Designing a minibinder for the phosphatase PhoE

This site poses a problem of mixed chemistry: oily leucines sit beside charged glutamate and arginine side chains, and a binder has to accommodate both in a small space. The target is the broad specificity phosphatase PhoE from Actinoplanes, and the binder has 86 residues. Every structure and binding outcome here comes from computation, and none from an experiment.

Target sequence: MSRILLVRHAMPEIDPGVPAELWRLSAAGRAAARELALLIQPGARFVSSPEPKAMETLAQIAGDTRVAVDSGFAEVRRPPAWTGGDVYRAAARAYLNGADHEGWEPRDQVVGRFAAAVDRHAAAGGTLVIGTHGLAGTLWLASRHAVGWPAEQFWEALRFPDLIEAP

Starting binder, the first running best: MIKELLERLKERFPEVFRGFTVEDAVKIYEKLREMRPEMTDSGVVRRLLDRLYRRQFDPKSYRKFEEFLKEQGFLFDDFDDDLFGF

Here is the predicted structure of the unmutated complex.
Amino acid sequence: MSRILLVRHAMPEIDPGVPAELWRLSAAGRAAARELALLIQPGARFVSSPEPKAMETLAQIAGDTRVAVDSGFAEVRRPPAWTGGDVYRAAARAYLNGADHEGWEPRDQVVGRFAAAVDRHAAAGGTLVIGTHGLAGTLWLASRHAVGWPAEQFWEALRFPDLIEAP
Amino acid sequence: MIKELLERLKERFPEVFRGFTVEDAVKIYEKLREMRPEMTDSGVVRRLLDRLYRRQFDPKSYRKFEEFLKEQGFLFDDFDDDLFGF
């Protein structure tokens, strides 16, 4: 069985004039992502969400090693009109607690596509590093009973970037 | 110095080094020191320890780890994780 490591993307450069899914990493985010390479054993395989900030995060970690792309690891789809900050965080907490928001991807669909993507890339032996996002990663880990505290508290404790070993 | 601190951490919190020996952690420290010449020695140590501890498994254990860091002279509110969840 593959050893699975989830990576939440590093700090993006926030630009209100650009849709968030298109944001690139900040300089500090790139540096923090590179530090995660110190925690990854040689020979790891890499697969990322298609969003630029996730791909750039894994590129910093992977160096010359190829990074595959799989949309199964993308963030929870939601309306693009959401504002950031406290409004988003409140909505995200409620969603992780079971609330249904108009336009937000159903939680079971997120878990299903994420799990299918893991199955596509998992192989016997070795380490698989997955570049992903806070909500999608939290949902999948919770579905495997890999989160020892309430999902919204786990999600709020995540860092940019974060490295999480899945059981 | 760093090795002695890491040995005390492993003794007190053996789960901190899951997958790493003290020797591995020392090597990671040396590389991080090299990568971040602008950081103080204390800052590099704090960053190393934050990367080694897997806080997401148990918040009660993480609180004890933070208390130990305070006893060793480290401040532990250095991270800005309030950014949007994009």

1. The binder's Met35, in helix 2, rests against the target's Arg34, Glu35 and Leu38. With asparagine in place of Met35, is the variant a weaker or stronger partner? Result: Much weaker, the prediction says. No reliable bound arrangement emerges. A short, polar amide probably cannot cover the surface that methionine does.

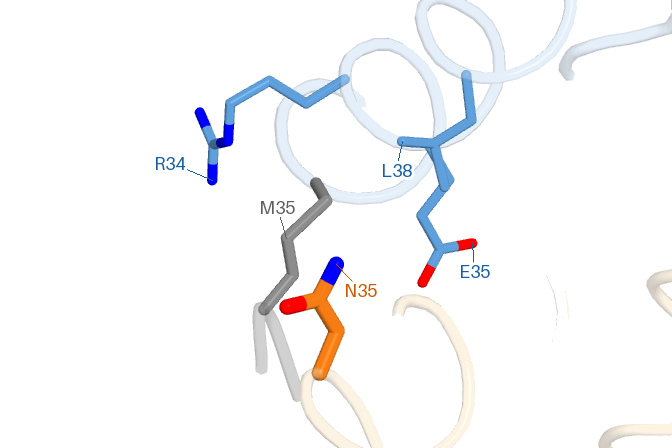
Asparagine in place of Met35 near the target's Arg34, Glu35 and Leu38, with the old side chain gray, the new one orange and target residues blue. Each close-up shows one of several predicted models, with close polar atoms joined by dashes; the text counts only contacts that most of the models share.

2. The binder's Phe84, in its tail, touches the target's Gly85. Is a variant with histidine in place of Phe84 likely to gain or lose affinity? Result: Likely neither; predicted affinity holds. Histidine only grazes the target's Arg89, suggesting that the phenyl ring contributes little.

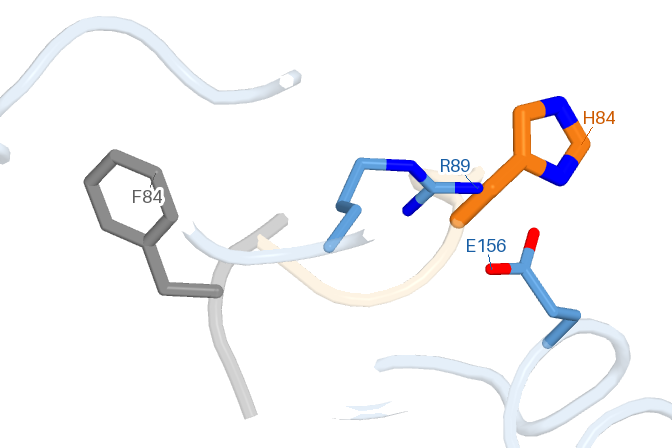
Histidine in place of Phe84, with the target's Arg89 and Glu156 and the old binder laid onto the new pose.

3. The binder's Phe57 lies in a loop and has no consistent target contact. Should proline in place of Phe57 be considered a gain-of-binding variant? Result: No, predicted binding is about neutral. The proline's backbone makes a hydrogen bond with the target's Trp149, but this brings no evident benefit.

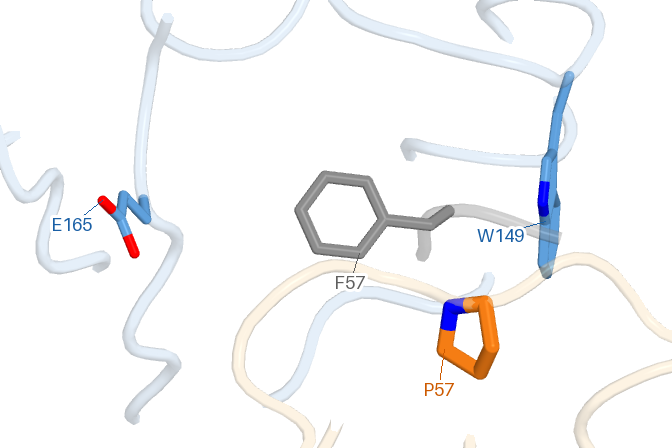
Proline in place of Phe57, with the target's Trp149 and Glu165.

4. The binder's Leu83, in helix 5, just brushes the target's Phe160. How should a variant with isoleucine in place of Leu83 rank against the running best? Result: Level with it in predicted binding. Isoleucine sits more firmly against Phe160, but exchanging such similar oily side chains seems to matter little.

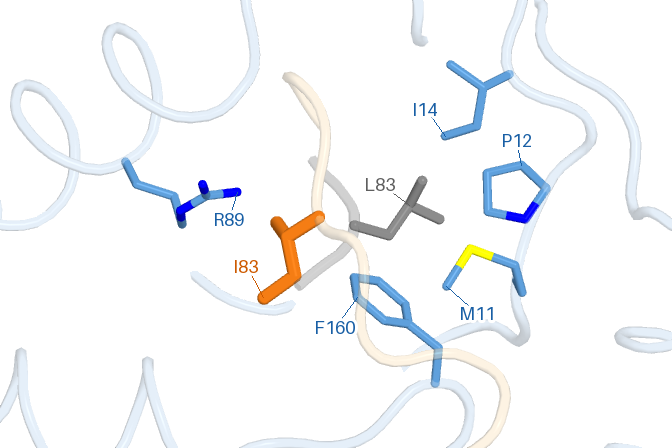
Isoleucine in place of Leu83, with the target's Met11, Pro12, Ile14, Arg89 and Phe160.

5. The binder's Arg55, in helix 3, has no settled partner on the target. Is binding worse or better with phenylalanine in place of Arg55? Result: Neither; predicted binding is about unchanged. The ring finds no lasting contact either, so the positive charge appears dispensable in this design.

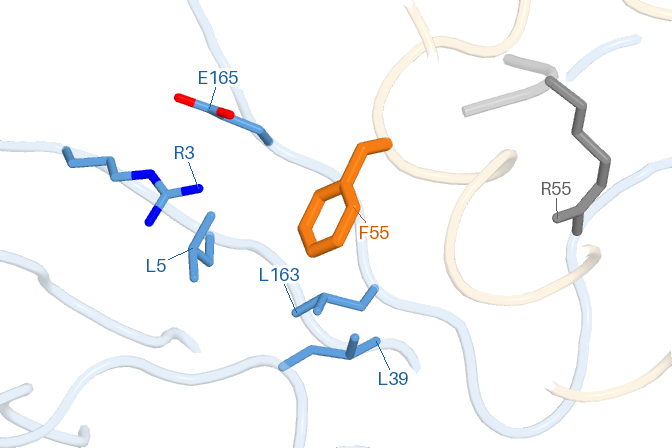
Phenylalanine in place of Arg55, with the target's Arg3, Leu5, Leu39, Leu163 and Glu165 and the old binder laid onto the new pose.

6. The same unpartnered binder arginine can have its charge reversed. For binding, is glutamate in place of Arg55 an upgrade or a downgrade? Result: A large predicted downgrade. The binder has no dependable placement. Since phenylalanine is tolerated, the added negative charge is the likelier cause, perhaps through repulsion from the target's Asp162 or Glu165.

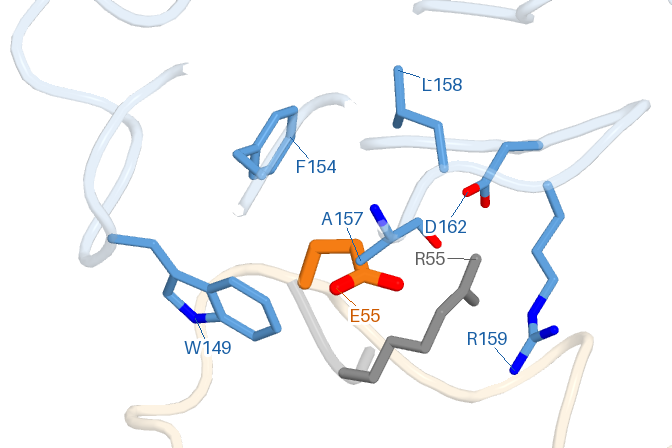
Glutamate in place of Arg55, with the target's Trp149, Phe154, Ala157, Leu158, Arg159 and Asp162.

7. The binder's Ile28, in helix 2, leans on the target's Leu38. Does arginine in place of Ile28 make a weaker or stronger partner? Result: Weaker, by prediction. The modelled complex becomes uncertain, plausibly because a charged group is poor company for leucine.

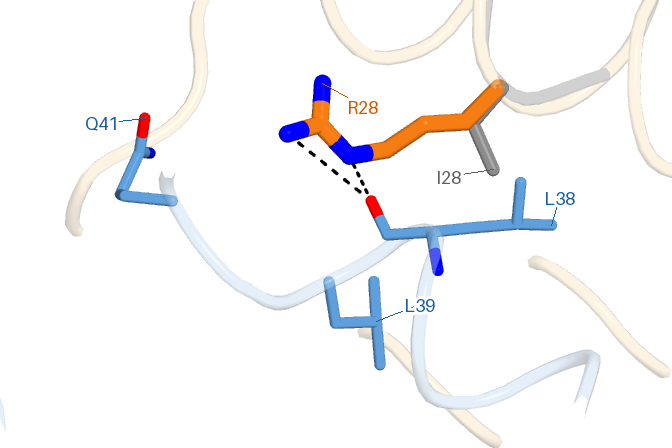
Arginine in place of Ile28, with the target's Leu38, Leu39 and Gln41.

8. The binder's Met35 spans the target's Arg34, Glu35 and Leu38. Is a variant with isoleucine in place of Met35 likely to gain or lose affinity? Result: It is predicted to lose affinity, though less than with asparagine. Its position on the target is unresolved. Isoleucine is oily, but its shorter, branched shape may not reach across these residues.

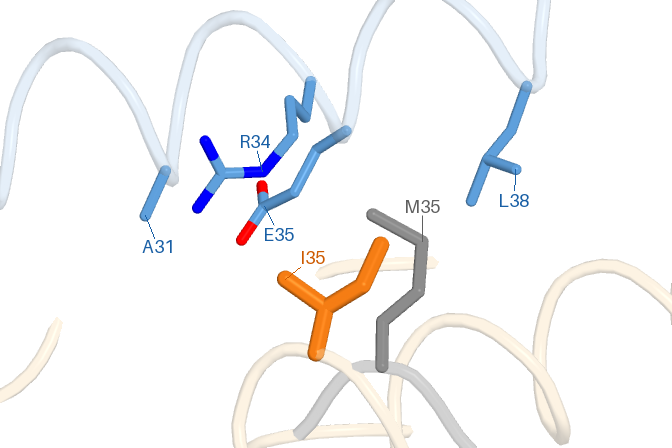
Isoleucine in place of Met35, with the target's Ala31, Arg34, Glu35 and Leu38.

9. The binder's Leu32, in helix 2, lies against the target's Glu35. Should arginine in place of Leu32 be considered a gain-of-binding variant? Result: No, it loses heavily in predicted binding. No trustworthy complex forms in the model. Although arginine could pair with glutamate, this position probably needs compact, nonpolar packing.

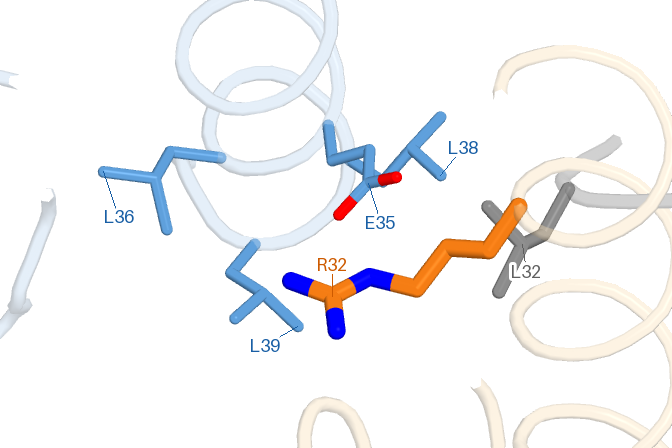
Arginine in place of Leu32, with the target's Glu35, Leu36, Leu38 and Leu39.

10. The binder's Arg47, in helix 3, forms a salt bridge with the target's Glu35. Where should lysine in place of Arg47 rank against the running best? Result: About level in predicted binding. Lysine keeps the salt bridge and also lies along Glu35, so either positive side chain seems to serve.

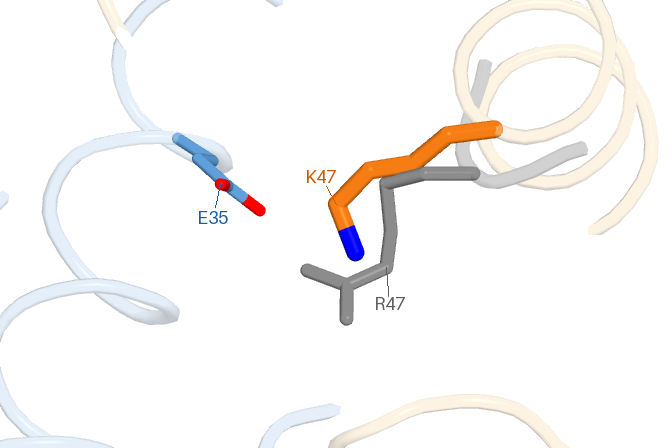
Lysine in place of Arg47, with the target's Glu35.

11. The binder's Met35 covers parts of the target's Arg34, Glu35 and Leu38. Is binding worse or better with glutamine in place of Met35? Result: Far worse, as computed. The binder is not placed with any confidence. Glutamine has nearly methionine's length, which suggests that reach cannot make up for a polar tip.

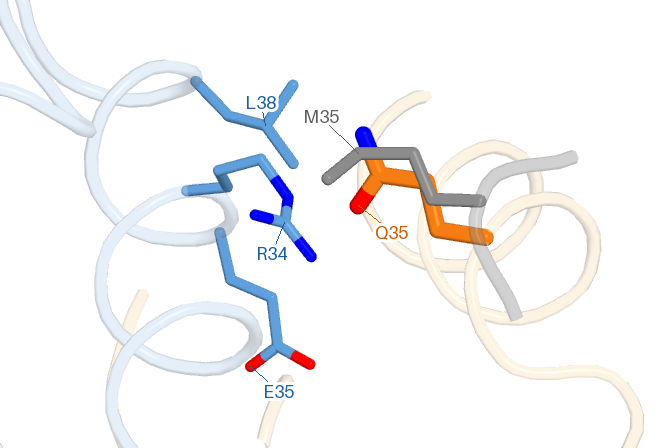
Glutamine in place of Met35, with the target's Arg34, Glu35 and Leu38.

12. The binder's Lys31, in helix 2, runs alongside the target's Leu38. For binding, is glutamate in place of Lys31 an upgrade or a downgrade? Result: A steep downgrade in the prediction. No convincing docked structure results. Glutamate offers Leu38 less hydrocarbon and brings negative charge toward the helix bearing the target's Glu35; either could be responsible.

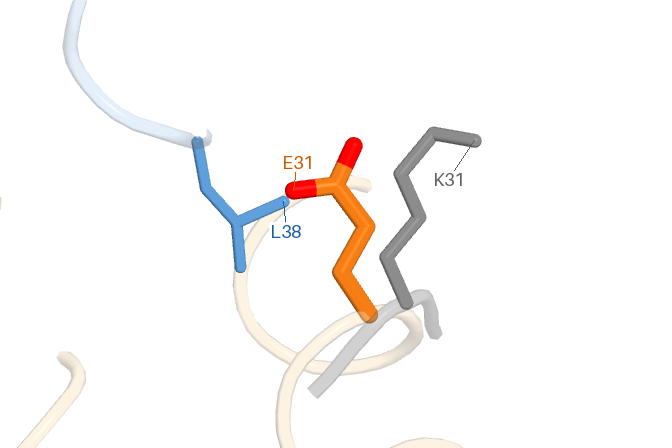
Glutamate in place of Lys31, with the target's Leu38 and the variant laid onto the earlier design's pose.

13. The binder's Met35 meets the target's Arg34, Glu35 and Leu38. Does lysine in place of Met35 make a weaker or stronger partner? Result: A much weaker one, the model predicts. The bound geometry is unreliable. Lysine is long and flexible, but its charge is probably costly to bury beside Leu38 and Arg34, even with Glu35 nearby.

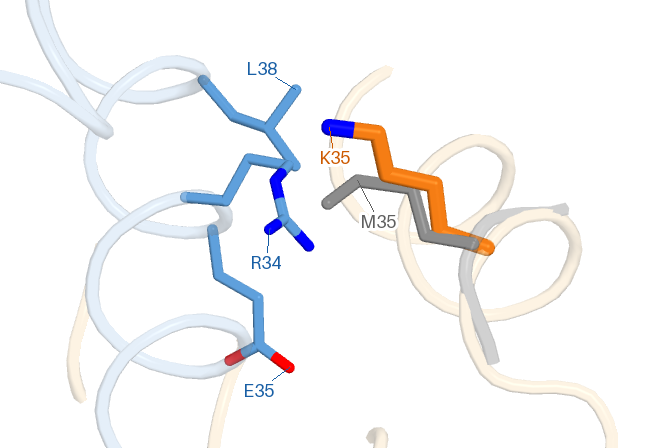
Lysine in place of Met35, with the target's Arg34, Glu35 and Leu38 and the variant laid onto the earlier design's pose.

14. The binder's Gly85, in the tail, makes a backbone hydrogen bond to the target's Tyr88. Is a variant with proline in place of Gly85 likely to gain or lose affinity? Result: It is predicted to gain affinity, and becomes the running best. Proline nestles against the target's Met11, Ile14 and Phe160 instead. Its ring may help both by supplying oily surface and by stiffening the tail.

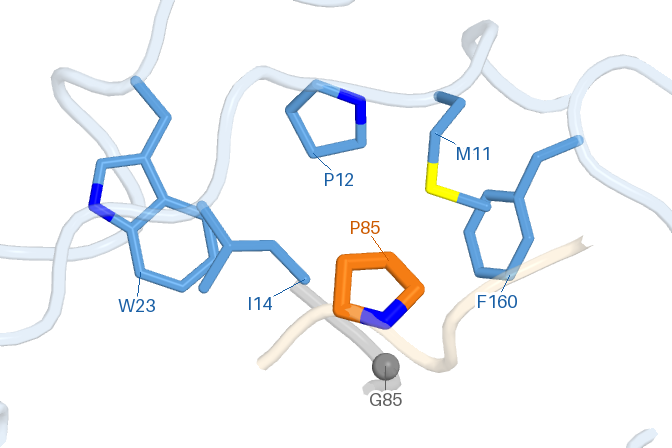
Proline in place of Gly85, with the target's Met11, Pro12, Ile14, Trp23 and Phe160 and the old binder laid onto the new pose.

15. With Pro85 carried forward, the binder's Met35 still contacts the target's Arg34, Glu35 and Leu38. Should leucine in place of Met35 be considered a gain-of-binding variant? Result: No, it loses predicted binding. Leucine keeps Glu35 and Leu38 but misses Arg34. As with isoleucine, an oily but shorter side chain seems only a partial substitute.

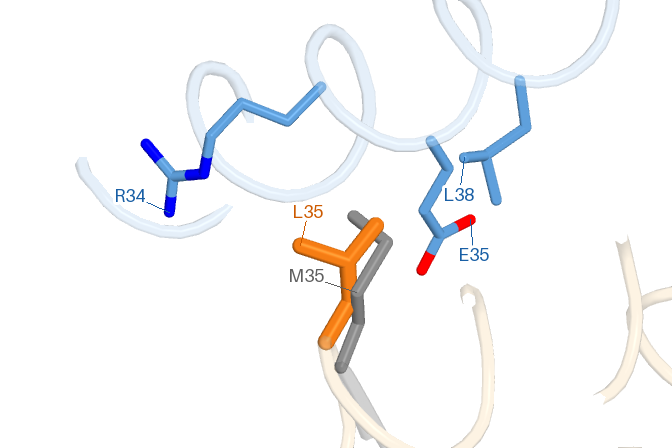
Leucine in place of Met35, with the target's Arg34, Glu35 and Leu38.

16. In the Pro85 design, the binder's Arg55 forms a salt bridge with the target's Glu165, touches Leu163 and lies near the like-charged Arg3. How should histidine in place of Arg55 rank against the running best? Result: Below it in predicted binding. Histidine contacts the target's Ala157 and Ile164 and hydrogen-bonds to Arg159 and Asp162. Elsewhere, the binder's Arg18 and Arg54 lose their salt bridges to Glu165 and Asp162, and its Arg51 loses a hydrogen bond to the backbone of the target's Pro161. These losses probably outweigh the new contacts. The neutral phenylalanine result comes from a design in which Arg55 has no partner to lose.

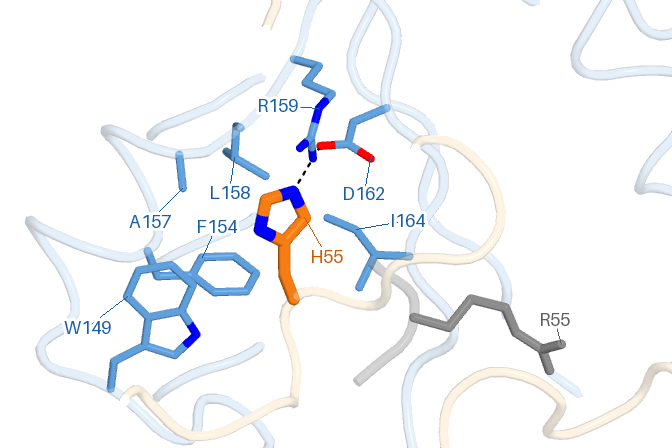
Histidine in place of Arg55, with the target's Trp149, Phe154, Ala157, Leu158, Arg159, Asp162 and Ile164 and the old binder laid onto the new pose.

17. The binder's Arg51, in helix 3, forms a salt bridge with the target's Glu35, touches Leu36 and Leu39, and hydrogen-bonds to the Pro161 backbone. Is binding worse or better with methionine in place of Arg51? Result: Far better, as predicted, and this variant becomes the running best. Methionine gives up the polar bonds and fits against Glu35, Leu36 and Leu39. The binder's Leu32 now reaches Leu38, its Arg47 hydrogen-bonds to the backbone of the target's Ala32, and its Arg55 touches Leu39, which Ile28 no longer does. The likely explanation is that the leucines prefer an uncharged neighbor, while other binder arginines still satisfy Glu35.

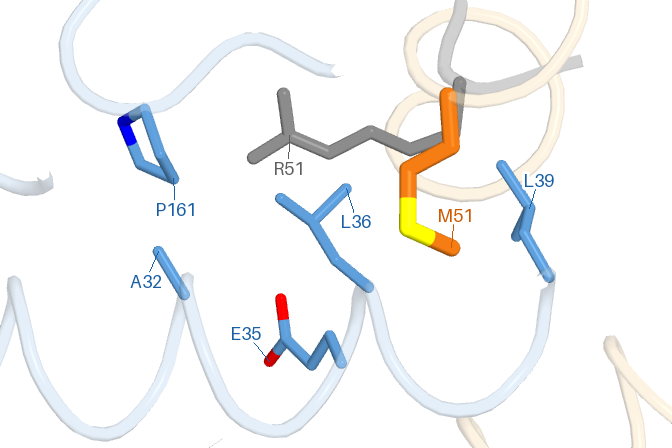
Methionine in place of Arg51, with the target's Ala32, Glu35, Leu36, Leu39 and Pro161.

The best design overall carries methionine in place of Arg51 and proline in place of Gly85. It is predicted to bind far better than the start, with a confidently modelled interface.

Final binder: MIKELLERLKERFPEVFRGFTVEDAVKIYEKLREMRPEMTDSGVVRRLLDMLYRRQFDPKSYRKFEEFLKEQGFLFDDFDDDLFPF

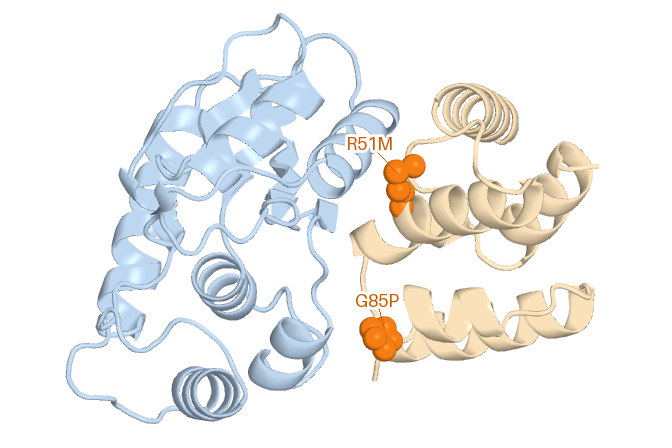
The whole final complex, with the target pale blue, the binder pale orange and the side chains that differ from the start as orange spheres.

The predictions favor a binder that covers the target's helix from Arg34 to Leu39 with nonpolar side chains. That means Ile28, Leu32 and the hydrocarbon stem of Lys31 against Leu38, and long, flexible methionines at binder positions 35 and 51. They also favor positive charge around this patch: arginine or lysine at 47, alongside Arg36, for the target's Glu35, and Arg18, Arg54 and Arg55 for its Asp162 and Glu165, though only positions 47 and 55 are varied among these. Proline is favored at binder position 85, but its contacts do not appear in the final interface, so the reason remains uncertain. Positions 57, 83 and 84 tolerate the changes tried. The changes to avoid, by prediction, are polar, charged or branched replacements for Met35, arginine at 28 or 32, glutamate at 31 or 55, and histidine at 55.